The site on this target, a DUF1801 domain-containing protein from Actinomycetota, posed a mixed chemical problem. Tyrosine rings lay among arginines, lysines and glutamates, so the antibody Fv facing them had to cover nonpolar surface while accommodating charges of both signs.

Target sequence: MDFIERLDEPQRTEIRRVHDLITTVAPDLEVEAGEKIIGYGPYHYRYASGREGDAHLIGLAPRKGSISLYVSCTKDGAYLAESYVDRLPKASIGKSCVRFKRTSDLDLAILRELIAEAARLGPPYVATP

Starting Fv: VH: DVQLVESGGGLVQPGGSRKLSCAASGFTFSKYDMHWVRQAPEKGLEWVAYINKDGDFIYYADTVKGRFTISRDNPKNTLFLQMTSLRSEDTAMYYCAREESPKVNFGYYMNVWGAGTTVTVSS VL: DIQLTQSPASLAVSLGQRVTISCRASESDKFFGDNSMQWYQQKPGQPPKLLIYAADILESGVPARFSGSGSGTDFSLNIHPVEEDDIAMYFCQQIGIKYTTFGGGTKLEIK

Predicted starting complex, target first:
Amino acid sequence: MDFIERLDEPQRTEIRRVHDLITTVAPDLEVEAGEKIIGYGPYHYRYASGREGDAHLIGLAPRKGSISLYVSCTKDGAYLAESYVDRLPKASIGKSCVRFKRTSDLDLAILRELIAEAARLGPPYVATP
Amino acid sequence: DVQLVESGGGLVQPGGSRKLSCAASGFTFSKYDMHWVRQAPEKGLEWVAYINKDGDFIYYADTVKGRFTISRDNPKNTLFLQMTSLRSEDTAMYYCAREESPKVNFGYYMNVWGAGTTVTVSS
Amino acid sequence: DIQLTQSPASLAVSLGQRVTISCRASESDKFFGDNSMQWYQQKPGQPPKLLIYAADILESGVPARFSGSGSGTDFSLNIHPVEEDDIAMYFCQQIGIKYTTFGGGTKLEIK
């Protein structure tokens, strides 16, 4: 996709590797490339406060010196990504964001498990039409 | 050309009233949540009020609650701030700002601002 | 309501130096990600201009010498190298689910 092809190395290779993992593990998620992020599984959310918008179940973004993987789903009242803190020790994990410098810092089998579980759980704030 | 233009400012006595307007152009106004933000002379930014795109959810800063009313007229592409019981500490430049929500779960930000209109409350 | 504390309140640096501005939230945001922090630049006589959203994403047209970092309660804006055009006030901001908060601001001057 054009988003990935326009990246400088080494991030192009790193982002392509994670993208391929997401599309392999969760092939039913619609891919939507934005200006600064690749979105997977678009959905509309609406809060009781009246705030609403569009989001993605999974997001993948190159950053200066790092990669951010966003996983919006929750399990048992907590962000799914936070349950992986001990199993992805070289990533910085805060709520829905898994931040890492390079894919060699991660156990990709654990990352695959996170992606598969997110796809199974689905969006946390699904707005009905 | 995306633009917000505030008007209705001026000099007012303490306890007085004033209604500000914000005219929007270059975008579909009815699709965006809107804010009023003010800045006292030589001071920082203070959020004042929020209204969602449909006008049915509204929130105020505690400092103005009960005295200020935000509203919108979507057919006329106009945002309003009705101010009553004005105090000297309400003296400020008043900005309207358009809120954007990203397509991913980043939260919100204000990406379009007007040039502001000044309200001076003095005796 | 979340309170945002910026530091320093003001600073003066030489052209080409690095500037770091801190913003601390009184608590982590409960409804959005832990990276929901915006930075605005306000030049004299002008309205605020968005520089950074989601802690580290540059708004289109913002020079790469600006960068943001942080998560949870601690966030930073970095400017390197500082240019004369960067003389401005800088504000952090968090838009919550109901309420919005700005930091107190940081005045940047060139000496």

All structures and effects on binding came from computation, and none from experiment. Binder residues are marked VH or VL and numbered sequentially along each chain; unmarked residues belong to the target. Each trial was compared with the baseline, the best design up to that point.

## Trial 1: VH 57 and 106, VL 97

The first variant had tyrosine in place of VH Phe57, isoleucine in place of VH Phe106 and leucine in place of VL Ile97. The old residues lay, respectively, against Ser49 and Gly50, against Ile37 and Tyr70, and against Tyr47 with a backbone hydrogen bond to Arg51. The variant seemed, in the models, to bind more strongly and became the baseline. Those contacts survived, and VL Leu97 also packed against Arg51. Leucine's shape may have fitted better, but no mutation was tested alone.

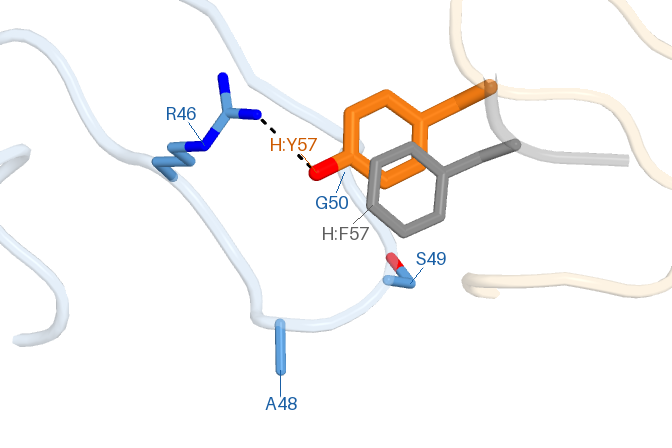
Tyrosine (orange) in place of VH Phe57 (gray), with target residues Arg46, Ala48, Ser49 and Gly50 in blue. Throughout, dashed lines are the polar contacts of just the one model drawn; the text goes by what most predictions agree on, which may be fewer bonds.

## Trial 2: VH 105 and 106, VL 53

Serine went in place of VH Asn105, which touched Tyr70 and hydrogen-bonded to the His56 backbone. Tyrosine replaced VH Ile106, beside Ile37 and Tyr70, and glutamate replaced VL Tyr53, which grazed Lys36. In simulations, predicted binding was far less favorable. VH Tyr106 only brushed Ser72, the other two made no lasting contact, and VH Tyr108 lost its hydrogen bond to Tyr45. Poorer packing by CDR-H3 probably contributed.

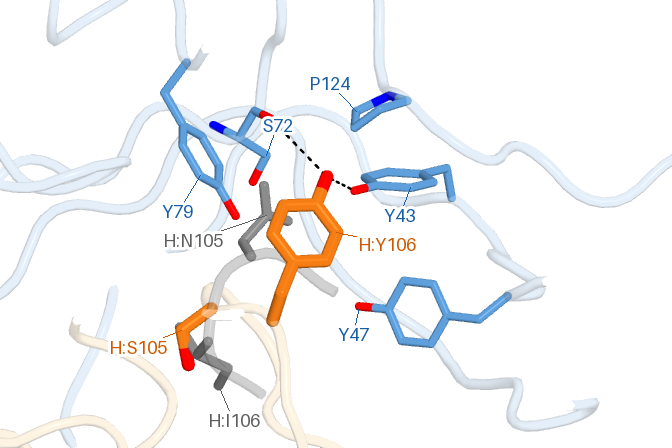
VH Ser105 and Tyr106 with Tyr43, Tyr47 and Ser72, the old binder laid onto the new pose.

## Trial 3: VH 108

This trial put glutamate in place of VH Tyr108, which hydrogen-bonded to Tyr45 and leaned on Arg51. Predicted affinity fell sharply. The complex could not be modelled with confidence, leaving the new contacts unknown. Possibly a carboxylate was costly to bury and could not replace the ring, even near an arginine.

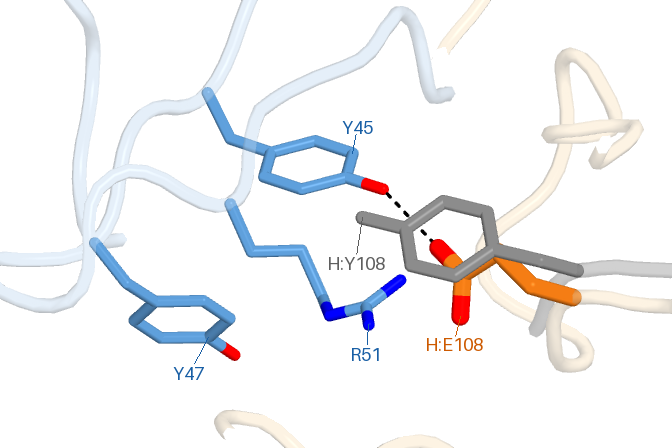
Glutamate in place of VH Tyr108, with Tyr45, Tyr47 and Arg51.

## Trial 4: VH 57

The mutation was tryptophan in place of VH Tyr57, which covered Ser49 and Gly50. The variant appeared to bind less strongly in the models. Tryptophan kept both contacts and reached Ala48, so the contacts did not explain the loss. The larger ring may have sat awkwardly on this stretch of small residues.

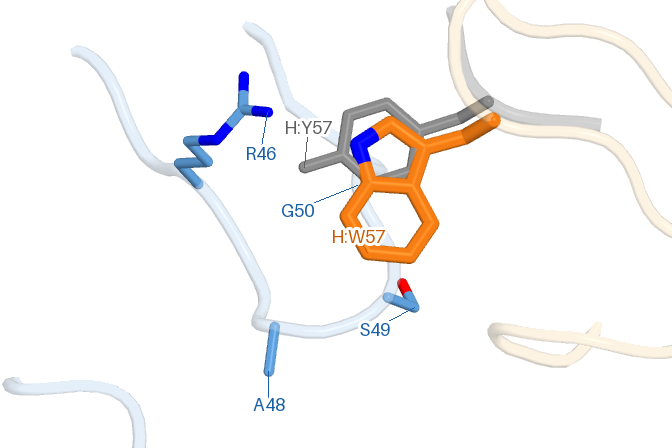
Tryptophan in place of VH Tyr57, with Ala48, Ser49 and Gly50.

## Trial 5: VL 31 and 96

Glutamine went in place of both VL Phe31 and VL Gly96, whose backbones hydrogen-bonded to Tyr79 and Arg51, respectively. Simulated binding was more favorable, and both mutations were carried forward. VL Gln31 kept the Tyr79 bond while packing against and hydrogen-bonding to Tyr47. VL Gln96 only skimmed Arg51, and VL Asp29 lost a backbone bond to Lys95. An amide meeting the Tyr47 ring and hydroxyl was a plausible source of the gain, though it was not isolated.

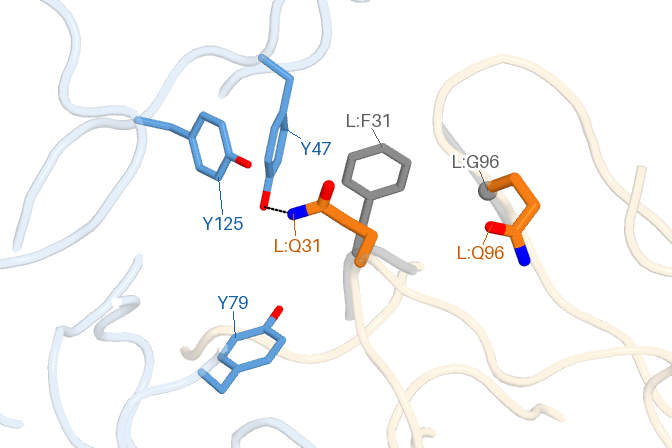
VL Gln31 and Gln96, with Tyr47, Tyr79 and Tyr125.

## Trial 6: VH 50 and 59, VL 58

Phenylalanine went in place of VH Tyr50, next to Arg51, and methionine in place of VH Tyr59, which packed on Ser49 and hydrogen-bonded to its backbone. Serine replaced VL Leu58, whose backbone bonded to Lys36. Computed affinity dropped steeply. VH Phe50 and VL Ser58 preserved their contacts, but VH Met59 left Ser49, and VL Gln31 and Leu97 lost backbone bonds. The missing VH Tyr59 hydroxyl was one likely cause.

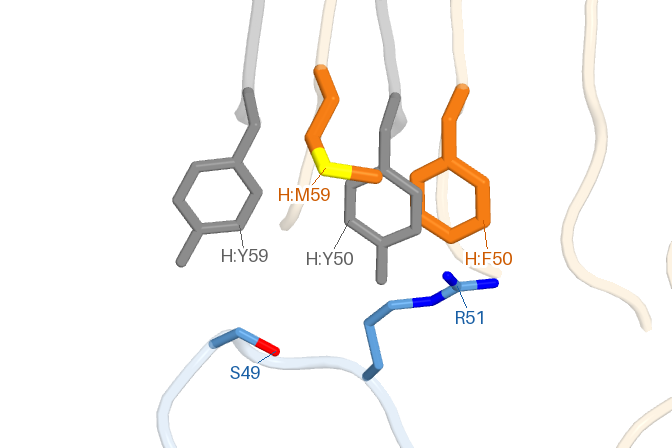
VH Phe50 and Met59, with Ser49 and Arg51.

## Trial 7: VL 32

This variant carried leucine in place of VL Phe32, which rested on Tyr47. It seemed to bind less strongly when modelled. Leucine still met Tyr47, but VL Gln31 stopped packing there, and new hydrogen bonds to Lys95 did not compensate. A flat ring probably suited the tyrosine better and supported its neighbor.

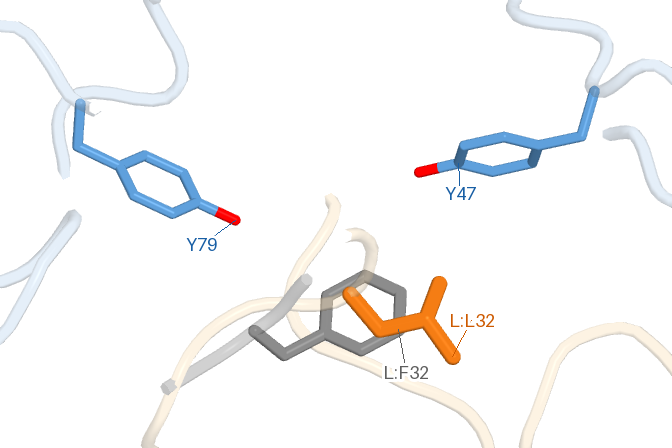
Leucine in place of VL Phe32, with Tyr47 and Tyr79.

## Trial 8: VH 108

Glutamine went in place of VH Tyr108, the partner of Tyr45 and Arg51. The variant was predicted to bind less favorably than the baseline. Glutamine retained the Tyr45 hydrogen bond but not the Arg51 packing, and VL Gln31 loosened from Tyr47 and Tyr79. Together with trial 3, this suggested that the ring itself mattered, perhaps through a cation–π interaction with the arginine.

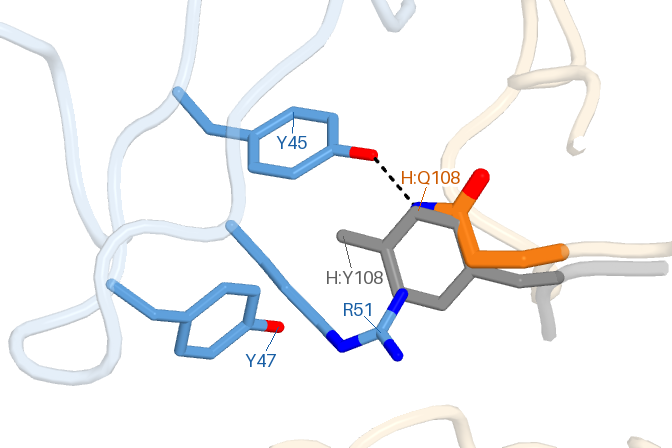
Glutamine in place of VH Tyr108, with Tyr45, Tyr47 and Arg51.

## Trial 9: VL 30

The mutation was proline in place of VL Lys30, which only grazed Tyr79. Predicted affinity rose, and this variant became the baseline. Proline lightly touched Tyr79 and Lys95, while VH Lys103 gained packing on Gly34. Such sparse local contacts explained little; stiffening CDR-L1 or removing a positive charge near Lys95 may have helped.

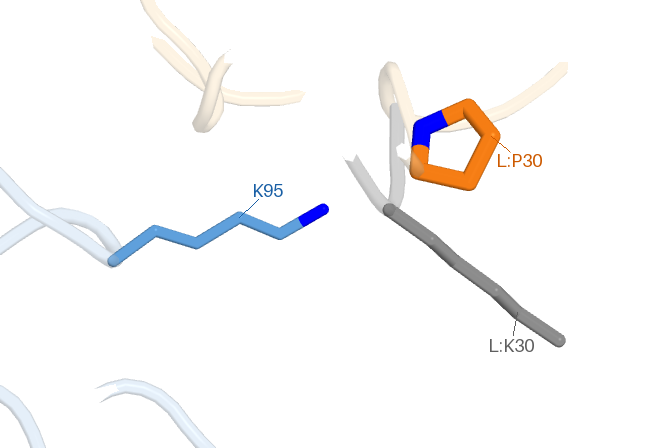
Proline in place of VL Lys30, with Lys95.

## Trial 10: VH 52, VL 35

Serine went in place of VH Asn52, which brushed Gly50, and glycine in place of VL Asn35, which brushed Tyr70, Gly94, Cys97 and Arg99. The modelled variant appeared to bind less strongly. Neither smaller residue held a contact, and VH Tyr59 stopped packing on Ser49, although VH Asp33 gained a salt bridge to Arg51. One or both asparagines may have braced their loops.

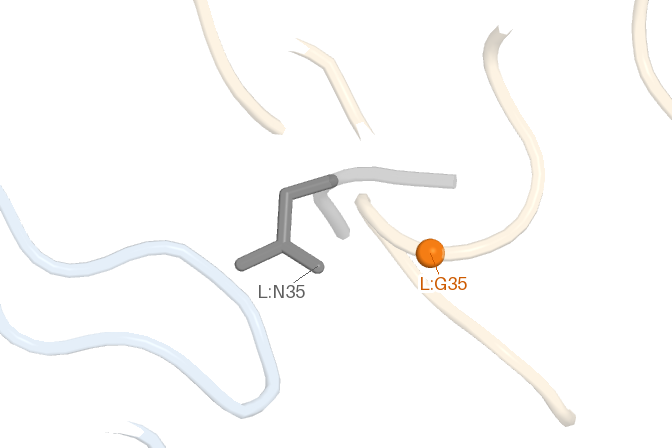
Glycine in place of VL Asn35, with the old binder laid onto the new pose and no target residue near enough to draw.

## Trial 11: VH 52, VL 32 and 100

This trial combined serine in place of VH Asn52, near Gly50, leucine in place of VL Phe32, on Tyr47, and valine in place of VL Thr100, which had no lasting target contact. Simulated binding was much less favorable. VL Leu32 still touched Tyr47, but the other two stayed clear of the target. VH Tyr59, VH Lys103 and VL Gln31 each lost some packing, suggesting that several small disturbances added up.

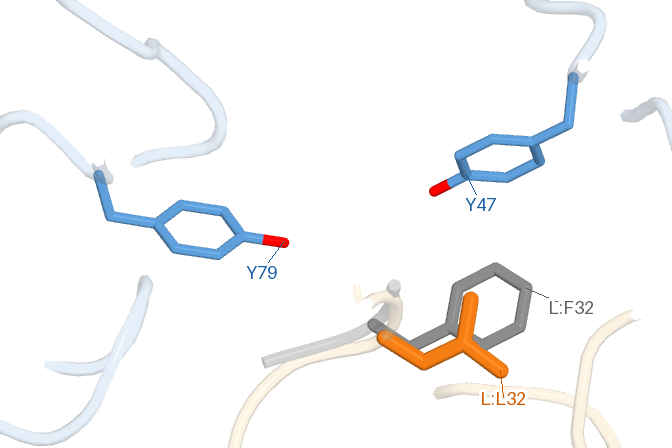
VL Leu32 in the triple variant, with Tyr47 and Tyr79.

## Trial 12: VL 32 and 100

Leucine again went in place of VL Phe32, on Tyr47, with valine in place of the noncontacting VL Thr100. Computed affinity fell, though less than in trial 11. VL Leu32 stayed on Tyr47, and VL Gln31 again lost its packing there. The two trials differed only at VH 52, implying that the asparagine mattered, perhaps by positioning VH Tyr59, which kept its Ser49 packing here.

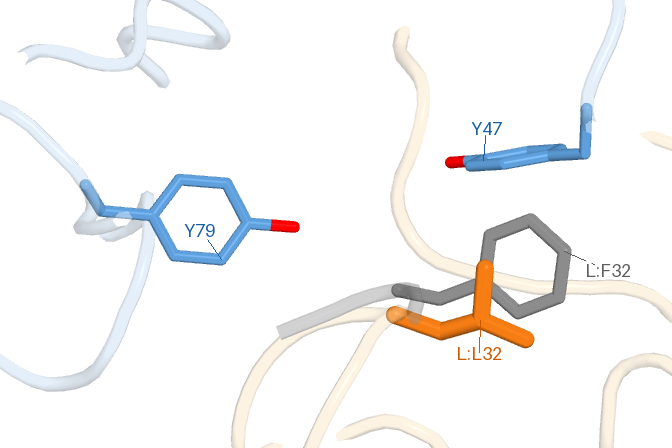
VL Leu32 in the double variant, with Tyr47 and Tyr79.

## Trial 13: VL 95

The variant had glycine in place of VL Ile95, which just reached Arg51. It seemed to bind less strongly in the models. Glycine made no lasting contact, and packing disappeared between VH Tyr59 and Ser49 and between VL Gln31 and Tyr47. The isoleucine's bulk probably helped shape the surrounding loops.

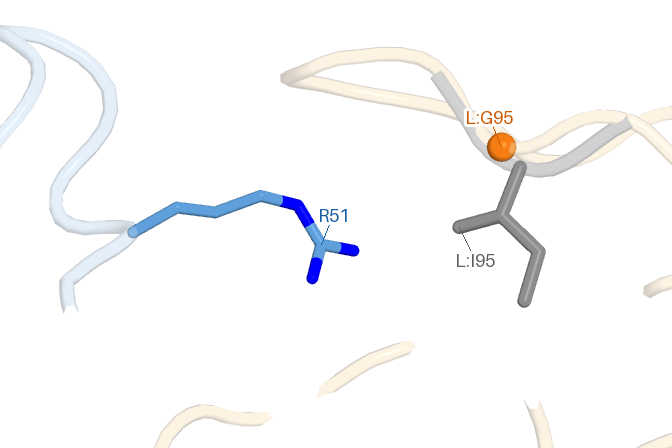
Glycine in place of VL Ile95, with Arg51.

## Trial 14: VH 57 and 106, VL 30

Phenylalanine went in place of VH Tyr57, over Ser49 and Gly50, valine in place of VH Ile106, on Tyr70, and alanine in place of VL Pro30, near Tyr79 and Lys95. In simulations, predicted binding was less favorable. All three kept their partners, and only VH Lys103's packing on Gly34 vanished. The contacts could not apportion the loss among a hydroxyl, a methyl group and proline's rigidity.

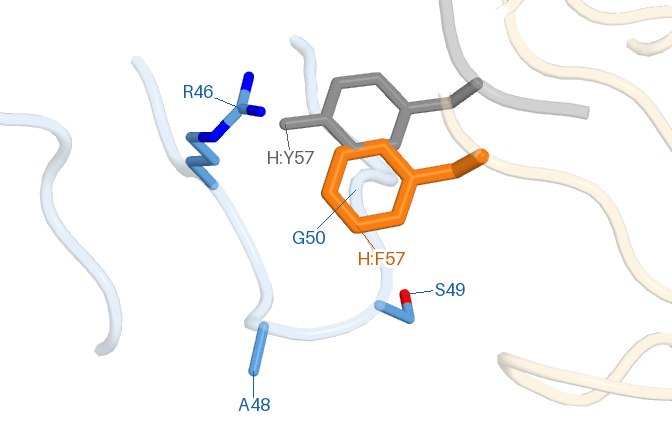
Phenylalanine in place of VH Tyr57, with Ala48, Ser49 and Gly50.

## Trial 15: VH 53, VL 54 and 97

Serine went in place of VH Lys53, salt-bridged to Glu52, glutamate in place of VL Ala54, which grazed Arg99, and threonine in place of VL Leu97, packed against Tyr47 and Arg51. Predicted affinity fell greatly. The salt bridge was gone, VL Thr97 kept only its backbone bond to Arg51, and VL Glu54 merely brushed Arg63 and Tyr70. VH Lys103 also left Gly34 and His56. The lost charge pair and nonpolar packing were both plausible causes.

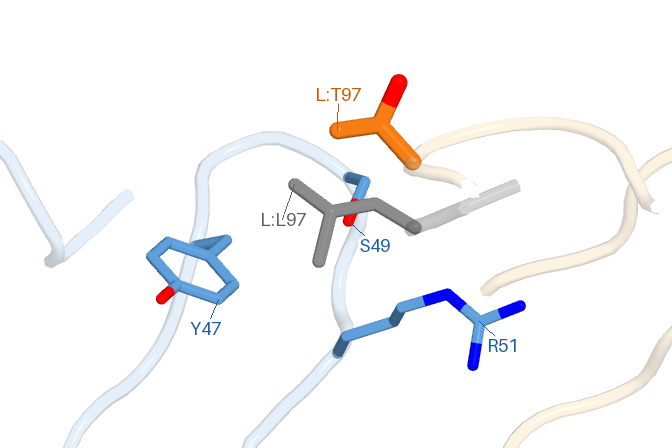
Threonine in place of VL Leu97, with Tyr47, Ser49 and Arg51.

## Trial 16: VH 105

The mutation was proline in place of VH Asn105, which by now lay against Tyr45 and Tyr47 and hydrogen-bonded to the latter. The modelled variant seemed to bind about as strongly as the baseline and was not kept. Proline rested on Ala55 and Ser72 instead, and this new packing may have offset the lost contacts.

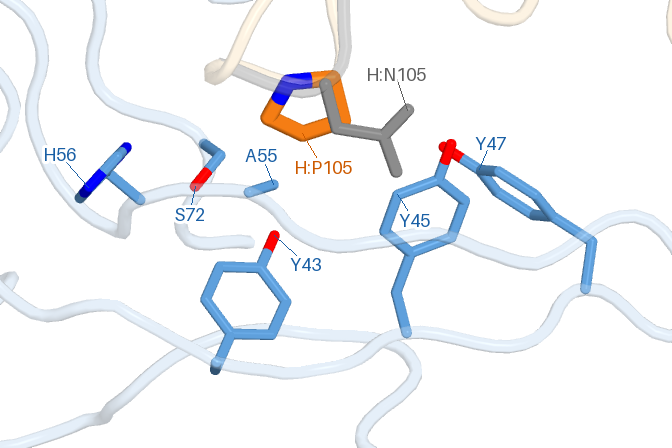
Proline in place of VH Asn105, with Tyr45, Tyr47, Ala55 and Ser72.

## Trial 17: VL 60

Leucine went in place of VL Ser60, which hydrogen-bonded to Glu35. Simulated binding was about equally favorable, so the baseline stood. Leucine packed against Glu35 and Lys36, apparently an even trade of a polar bond for nonpolar contact.

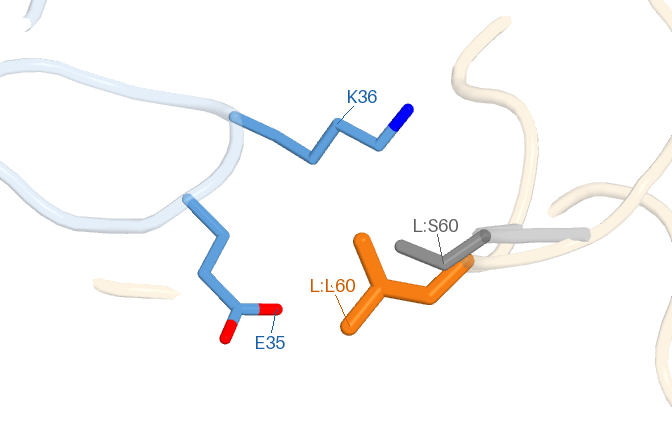
Leucine in place of VL Ser60, with Glu35 and Lys36.

## The resulting design

The best design came from trial 9 and carried VH Tyr57 and Ile106 with VL Pro30, Gln31, Gln96 and Leu97. It was predicted to bind far better than the starting Fv, with a confidently modelled interface.

Final Fv: VH: DVQLVESGGGLVQPGGSRKLSCAASGFTFSKYDMHWVRQAPEKGLEWVAYINKDGDYIYYADTVKGRFTISRDNPKNTLFLQMTSLRSEDTAMYYCAREESPKVNIGYYMNVWGAGTTVTVSS VL: DIQLTQSPASLAVSLGQRVTISCRASESDPQFGDNSMQWYQQKPGQPPKLLIYAADILESGVPARFSGSGSGTDFSLNIHPVEEDDIAMYFCQQIQLKYTTFGGGTKLEIK

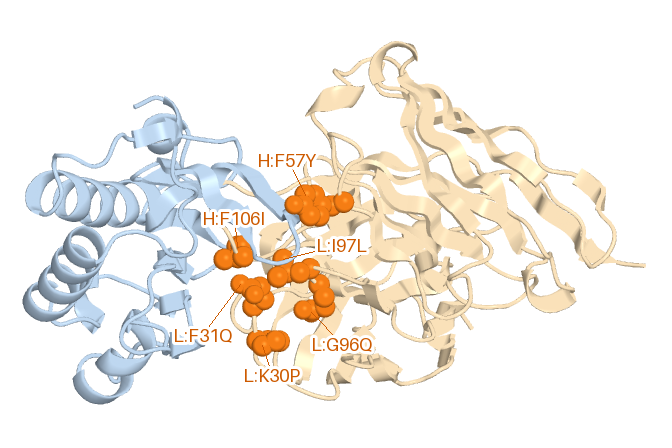
The final complex, with the target pale blue, the binder pale orange and the side chains that differ from the start as orange spheres.

The predictions favored close packing around Tyr47 and Arg51. Single mutations supported aromatic rings at VH 108, against Tyr45 and Arg51, and at VL 32, against Tyr47, along with proline over lysine at VL 30. Combined mutations pointed less firmly to glutamine at VL 31, leucine at VL 97, isoleucine at VH 106 against Tyr70, and tyrosines at VH 57 and 59 along Ser49 and Gly50.

Salt bridges joined VH Lys53 to Glu52, VH Glu99 to Arg51, and VL Asp56 to Arg63 and Arg99, though none was tested alone. VH 105 tolerated proline, and VL 60 leucine. The predictions disfavored tryptophan at VH 57, glutamate or glutamine at VH 108, and trimming VH Asn52 or VL Ile95, which seemed to support the interface despite scarcely touching the target.